# Fitting a nanobody to the strands and loops of a PemK-like protein

Exposed hydrophobic side chains interspersed with lysines pose an awkward problem: a binder has to cover the nonpolar surface without leaving charged groups stripped of water and unpaired. This site on a bacterial PemK-like protein presented such a mixture. All structures and binding outcomes here came from computation, and none from experiment.

Target sequence: MSGKITYKQRDIVLTKFPFSNLVDFKVRPVLVLSKNSYNRKYADVIVCAVTSNLEESEYGHTITTASLEEGHLKLTNKIRVDAIANIEQAIIIKKIGCLKSALFNKVLKMIDTLFIDIK

Starting nanobody sequence: QVQLVESGGGLVQAGGSLRLSCAASGFTSGFYLTHWYRQAPGKEREWVAAIDNEGSYTHYADSVKGRFTISRDNAKNTVYLQMNSLKPEDTAVYYCNVLIIEGLEPDGEYWGQGTQVTVSS

A model of the two together, with the target as the first chain:
């Protein structure tokens, strides 16, 4: 009965792919974006994708093990800040690591540039 | 090399129950997921349920939630699917699948040969 896990901002987690109409179970890494008070209150978290596809992208940011406060990455990965989703915490499989605070602030700034269309 | 053998399939009337087993051998260590999939005649294979190697994560497809339970006995290296309140639409070949995860990536995938489940009305 115990074992409810509340995931925290900056966590990198493995999750089932978020769309329920997929016929295959696929595992995807994601970065938790939503703040801790949101994550404790709601069953969902807001995330963005993490991928080993390093193709150039305007809204991608490269990460390695050096980018993490906790955990280890076997391969260089990219955070796709434009690949945002709402997912249930129940489909999250496990925490793999945690992004350093300074790098997470850069991610937040990239998200701002995605949504701000002023000038 | 992981090898998987399913058992426990058969013919059952609607509303009945069956328990499937997936016995694993040639085991690897580390993080992995065991899944049940099923494939009905003329349809694409669909995912049914998942359990991690410690039994702390379980997840179900909406079509079976509340009726099926996935579990494991690590002493026997076996994963089970308890299927209750069976319906004719549950008729399919059921396959066991192991997905090995290394870091953030799949690192190997293994399938059993399947076991037939037939639910008559």
């Amino acid at each position: 009965m115990s074992g409810k896990i509340t995931y925290k901002q900056r966590d990198i987690v493995l999750t089932k792919f978020p769309f329920s109409n997929l016929v295959d179970f696929k595992v995807r890494p994601v970065l938790v974006l939503s703040k801790n008070s949101y994550n404790r209150k709601y069953a969902d978290v807001i995330v963005c994708a993490v991928t080993s596809n390093l193709e150039e992208s305007e809204y991608g940011h490269t990460i390695t093990t050096a980018s993490l406060e906790e955990g280890h990455l076997k391969l260089t990965n990219k955070i796709r800040v434009d690949a945002i989703a709402n997912i249930e915490q129940a489909i999250i499989i496990k925490k793999i690591g945690c992004l350093k605070s300074a790098l997470f602030n850069k991610v937040l700034k990239m998200i701002d540039t995605l949504f701000i269309d002023i000038k | 090399q992981v090898q998987l053998v399913e058992s426990g399939g058969g013919l059952v009337q609607a509303g009945g129950s069956l328990r499937l087993s997936c016995a694993a051998s040639g085991f690897t260590s580390g993080f992995y997921l065991t899944h049940w999939y099923r494939q009905a005649p003329g349809k694409e294979r669909e995912w049914v349920a998942a359990i991690d190697n410690e039994g702390s994560y379980t997840h179900y497809a909406d079509s079976v939630k509340g009726r099926f339970t996935i579990s494991r006995d690590n002493a026997k290296n076996t994963v089970y699917l308890q299927m209750n309140s069976l319906k004719p639409e549950d008729t399919a070949v059921y396959y066991c699948n192991v997905l090995i995860i290394e870091g953030l990536e799949p690192d190997g995938e293994y399938w059993g040969q399947g076991t037939q489940v037939t639910v008559s009305s």

Residues are numbered sequentially along each chain, not by an antibody scheme. In the starting model, binder H35, W47, A50 and Y57 surrounded target F25, while CDR3 reached toward target V27, P29 and K74. Each mutant was made from the parent, meaning the best design so far.

## L104Y

Binder L104, in CDR3, lay against target I12, P29, L73 and I96. Replacing it with tyrosine was predicted to impair binding, and the starting design remained the parent. The mutant could not be placed reliably, so a poor fit of the larger, more polar side chain was only a possibility.

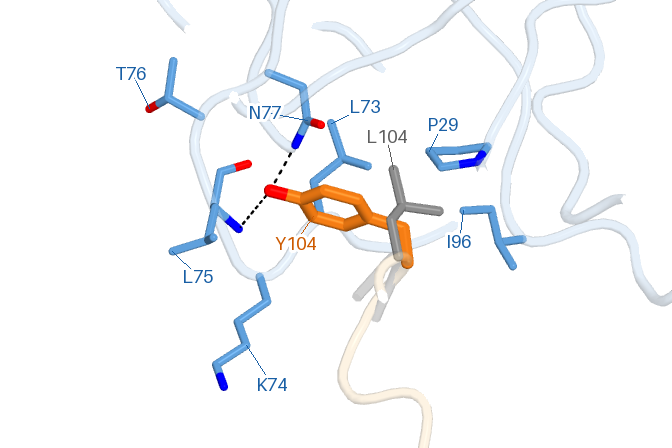
L104Y is shown with the old side chain in gray, the new one in orange, and target P29, L73, K74, L75, T76, N77 and I96 in blue. Dashes in these pictures mark polar contacts in a single prediction; the discussion ignores those that don't recur across predictions.

## Y57F

In CDR2, binder Y57 touched target F25, I91, I92 and I93, and phenylalanine removed only its hydroxyl. The modelled interaction got stronger, and this mutant became the parent. F57 kept all four contacts, which suggested that the ring did the packing and that the hydroxyl was costly to bury among nonpolar neighbours.

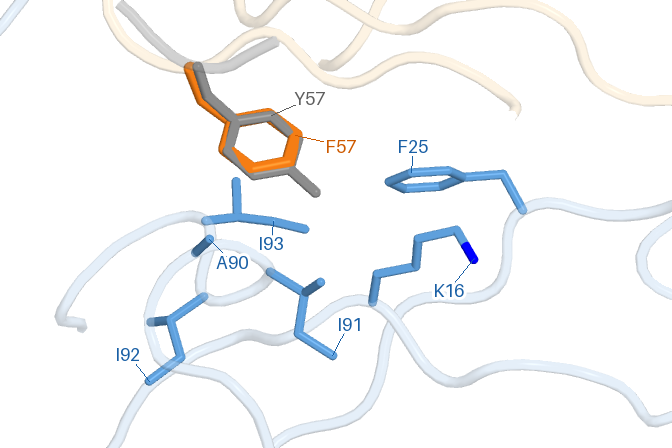
Y57F is shown with target K16, F25 and A90 through I93.

## G55A, G103A, L104R and E105T

Binder G55 had no consistent contact, G103 grazed target L14 and I96, L104 occupied its hydrophobic patch, and E105 hydrogen-bonded to target S52. Together, the substitutions brought a large predicted loss and were discarded. No reliable binding geometry emerged. Placing arginine's charge in the nonpolar patch was a plausible cause, but it was not tested alone.

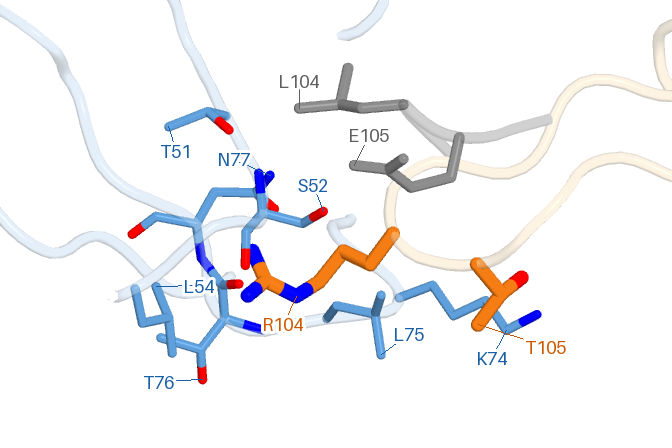
L104R and E105T are overlaid on the parent's pose near target T51, S52, L54 and K74 through N77.

## E102D

Binder E102, in CDR3, rested against target K74, and aspartate shortened it by one methylene. The substitution was predicted to be deleterious and was not kept. Yet D102 still touched K74 and added a salt bridge to it. Elsewhere, binder L33 gained contact with target F25, while binder I101 lost target L14. The shorter side chain may have shifted the loop at a cost that the salt bridge did not repay.

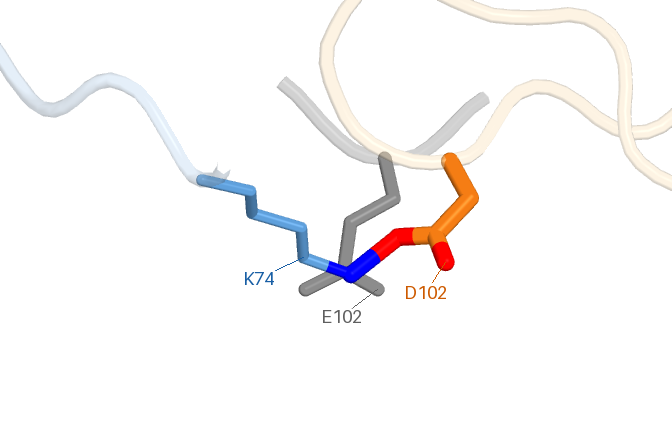
E102D is shown beside target K74.

## E105H

Histidine replaced binder E105, the CDR3 residue that hydrogen-bonded to target S52. This was predicted to be neutral, so the parent stayed. H105 lay against target P29, T51 and S52 and hydrogen-bonded to N77, apparently trading one set of interactions for another of similar worth.

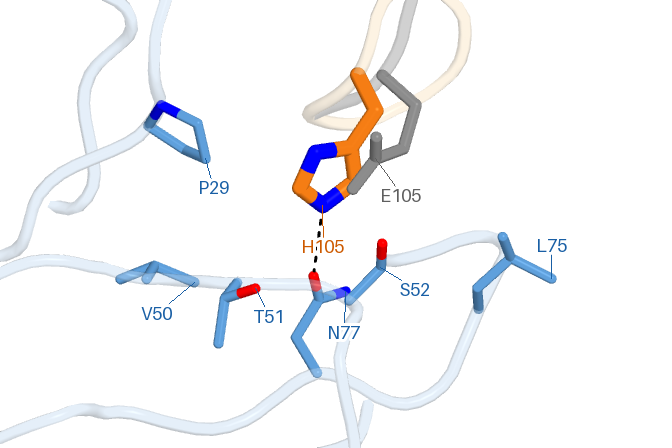
E105H is shown with target P29, V50, T51, S52, L75 and N77.

## L33V, G55S, S56Y and T58D

Binder L33, in CDR1, contacted target I93. In CDR2, S56 only brushed target S2, and G55 and T58 had no regular partners. The modelled interaction got much weaker, and the mutant was dropped. Its placement was uncertain. Valine may have been too short to reach I93, but the CDR2 substitutions could equally have been responsible.

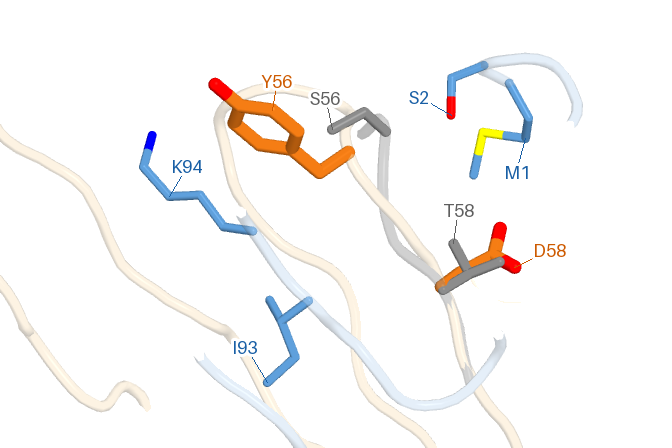
S56Y and T58D are overlaid on the parent's pose with target M1, S2, I93 and K94.

## E102Q

Glutamine preserved the length of binder E102, which touched target K74, while removing its charge. A large predicted loss followed, and glutamate stayed. Q102 still touched K74, so the contacts alone did not explain the result. Since aspartate had cost less, negative charge near this lysine probably mattered more than exact length.

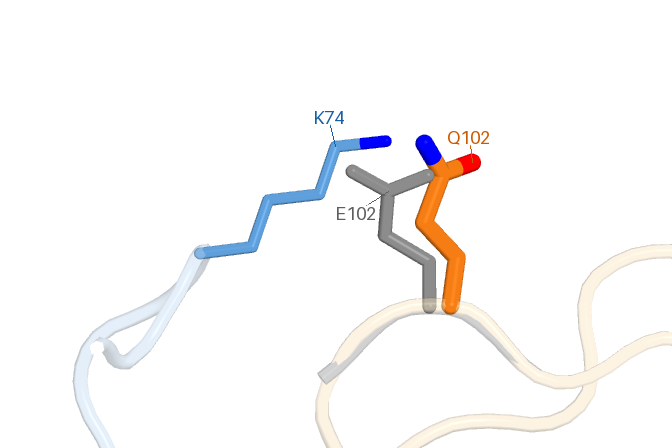
E102Q is shown beside target K74.

## F31R, L33Y, H59N and L99F

Binder F31 lay on target I93 and K94, L33 on target I93, and H59 on target K16, while L99 just reached target V27. The combination was predicted to impair binding severely and was rejected. No dependable complex was obtained. Added charge and bulk in CDR1 may have disrupted packing around I93, although the individual effects were not separable here.

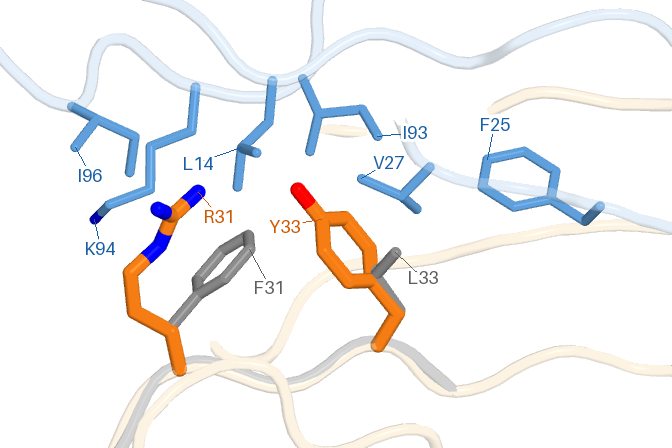
L33Y and F31R are overlaid on the parent's pose with target L14, F25, V27, I93, K94 and I96.

## L104Y on the Y57F parent

Tyrosine again replaced binder L104, which still touched target I12, P29, L73 and I96. The predicted loss was large, and leucine was retained. Y104 lost I12 but hydrogen-bonded to the backbone of target H72, and binder E102 gained a salt bridge to target K74. These polar interactions apparently could not make up for leucine's fit to the patch.

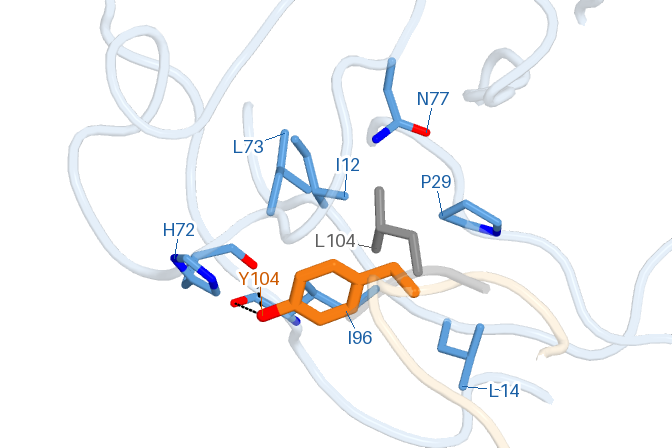
L104Y is shown with target I12, L14, P29, H72, L73, N77 and I96.

## T58I

Binder T58, in CDR2, had no lasting contact with the target. With isoleucine there, the modelled interaction was essentially unchanged, and the parent stayed. I58 also found no partner, so its added hydrophobicity probably had nothing to act on.

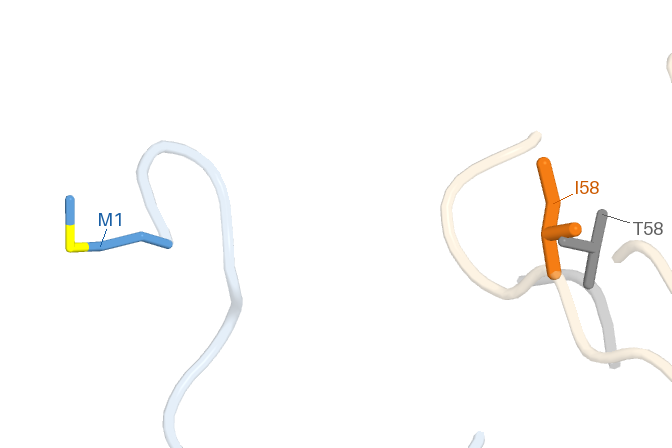
T58I is shown with target M1.

## F31W, H35Y, F57K and E102G

All four binder positions touched the target: F31 at I93 and K94, H35 at F25, F57 at F25 and I91 through I93, and E102 at K74. The mutant was predicted to be strongly deleterious and was set aside. It had no convincing docked arrangement. A lysine among the isoleucines and the missing acid near K74 were both plausible liabilities, but neither was isolated.

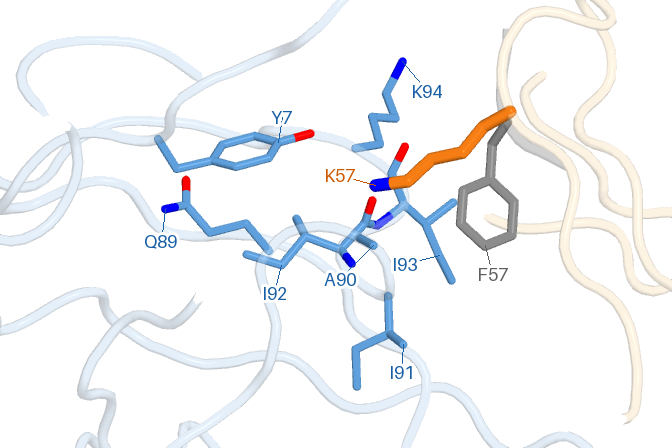
F57K is overlaid on the parent's pose with target Y7 and Q89 through K94.

## F31R

This time arginine alone replaced binder F31, the CDR1 ring resting on target I93 and K94. The modelled interaction became far weaker, and phenylalanine stayed. No trustworthy pose was found, but arginine would likely sacrifice nonpolar packing and bring positive charge next to K94. This substitution could have sufficed to explain the earlier loss in the combination containing it.

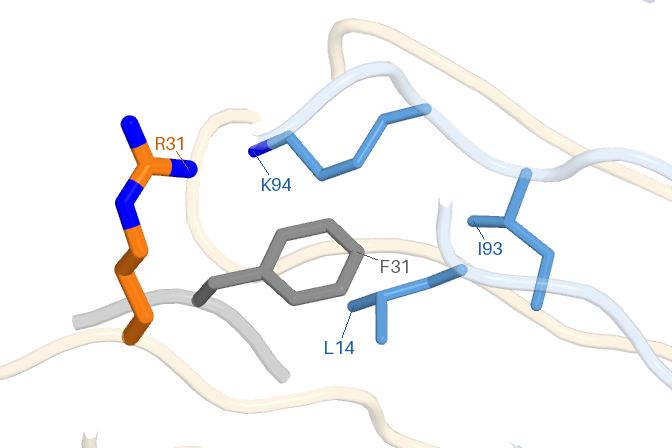
F31R is shown with target L14, I93 and K94.

## F31V, F57Y, L99V and L104G

Binder F31 and F57 both touched target I93, L99 skimmed target V27, and L104 covered the patch around target P29. The result was a large predicted loss, leaving the parent in place. V31 lost I93, Y57 lacked the contact with target F25, V99 had no stable partner, and G104 only grazed the surface. Binder W47 also lost target K16, although binder G103 gained a backbone hydrogen bond with target K74. Reduced packing at several positions was the likely cause.

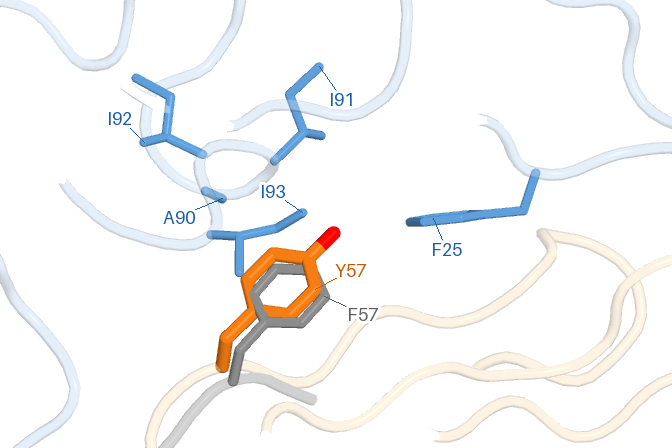
F57Y is shown with target F25 and A90 through I93.

## I101F

Binder I101, in CDR3, contacted the target's strand residues L14 and V27. Phenylalanine was predicted to improve binding, and it joined Y57F in the new parent. F101 touched the same two residues, so the gain may have come from a broader ring covering them more fully.

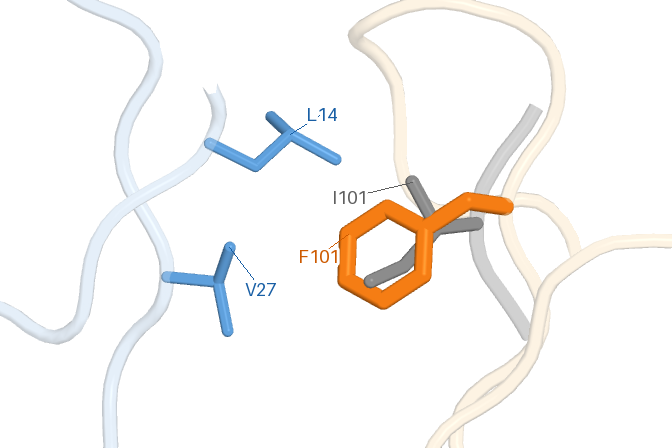
I101F is shown with target L14 and V27.

## S29D

Aspartate added a charge at binder S29, a CDR1 position without a persistent target contact. The substitution was predicted to be neutral and was not carried forward. D29 likewise had no partner. The hydrogen bond from binder Y37 to the backbone of target F25 disappeared without an evident net cost.

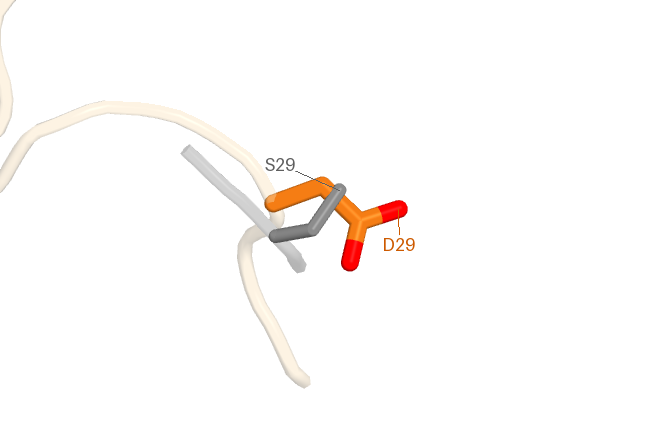
S29D is shown with no target residue close enough to draw.

## D52L, E102D, E105H and P106L

Binder D52, in CDR2, and P106, in CDR3, made no consistent contacts. E102 touched target K74, and E105 now lay against target L75. The combination gave a predicted gain and became the parent.

L52 reached target I93 and K94, D102 stayed on K74, H105 touched K74 and L75, and L106 remained unengaged. Binder E54 formed a salt bridge with target K94, binder L33 gained target F25, and binder F31 exchanged target I93 for I96. New packing by L52 was an attractive explanation, but it was never tested alone. E102D and E105H had individually been predicted to be deleterious and neutral on an earlier parent, so they may have been passengers or have depended on context.

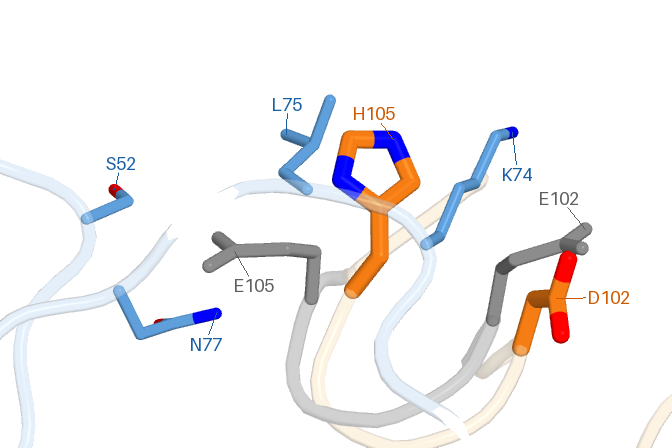
E105H and E102D are shown with target S52, K74, L75 and N77.

## The resulting design

The best design carried D52L, Y57F, I101F, E102D, E105H and P106L. Its interface was modelled with confidence, and its predicted interaction was far stronger than that of the starting nanobody.

Final sequence: QVQLVESGGGLVQAGGSLRLSCAASGFTSGFYLTHWYRQAPGKEREWVAAILNEGSFTHYADSVKGRFTISRDNAKNTVYLQMNSLKPEDTAVYYCNVLIFDGLHLDGEYWGQGTQVTVSS

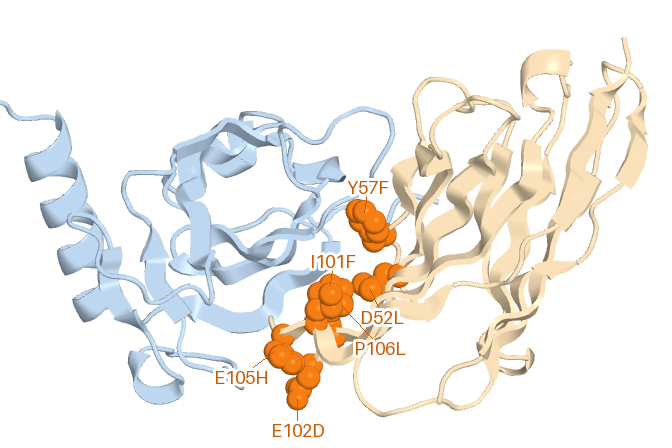
The whole complex is shown with the target in pale blue, the binder in pale orange, and side chains that differ from the start as orange spheres.

## What this target wants from a binder

The predictions favored nonpolar side chains matched to each patch: F57 against target F25 and I91 through I93, F101 over target L14 and V27, F31 beside target K94, and L104 among target I12, P29, L73 and I96. Binder L33, H35, Y37, W47 and A50 completed the contacts around target F25, though none was varied alone.

Near the lysines, the models favored an acid at binder position 102 beside target K74. The final model also paired binder D107 with K74 and binder E54 with target K94, which binder L52 touched as well.

The predictions argued against arginine at binder position 31, tyrosine at 104, glutamine at 102, and shrinking several packing residues at once. Single substitutions away from the interface made little difference, and an added hydrogen bond or salt bridge did not ensure a predicted gain when nonpolar contacts were lost.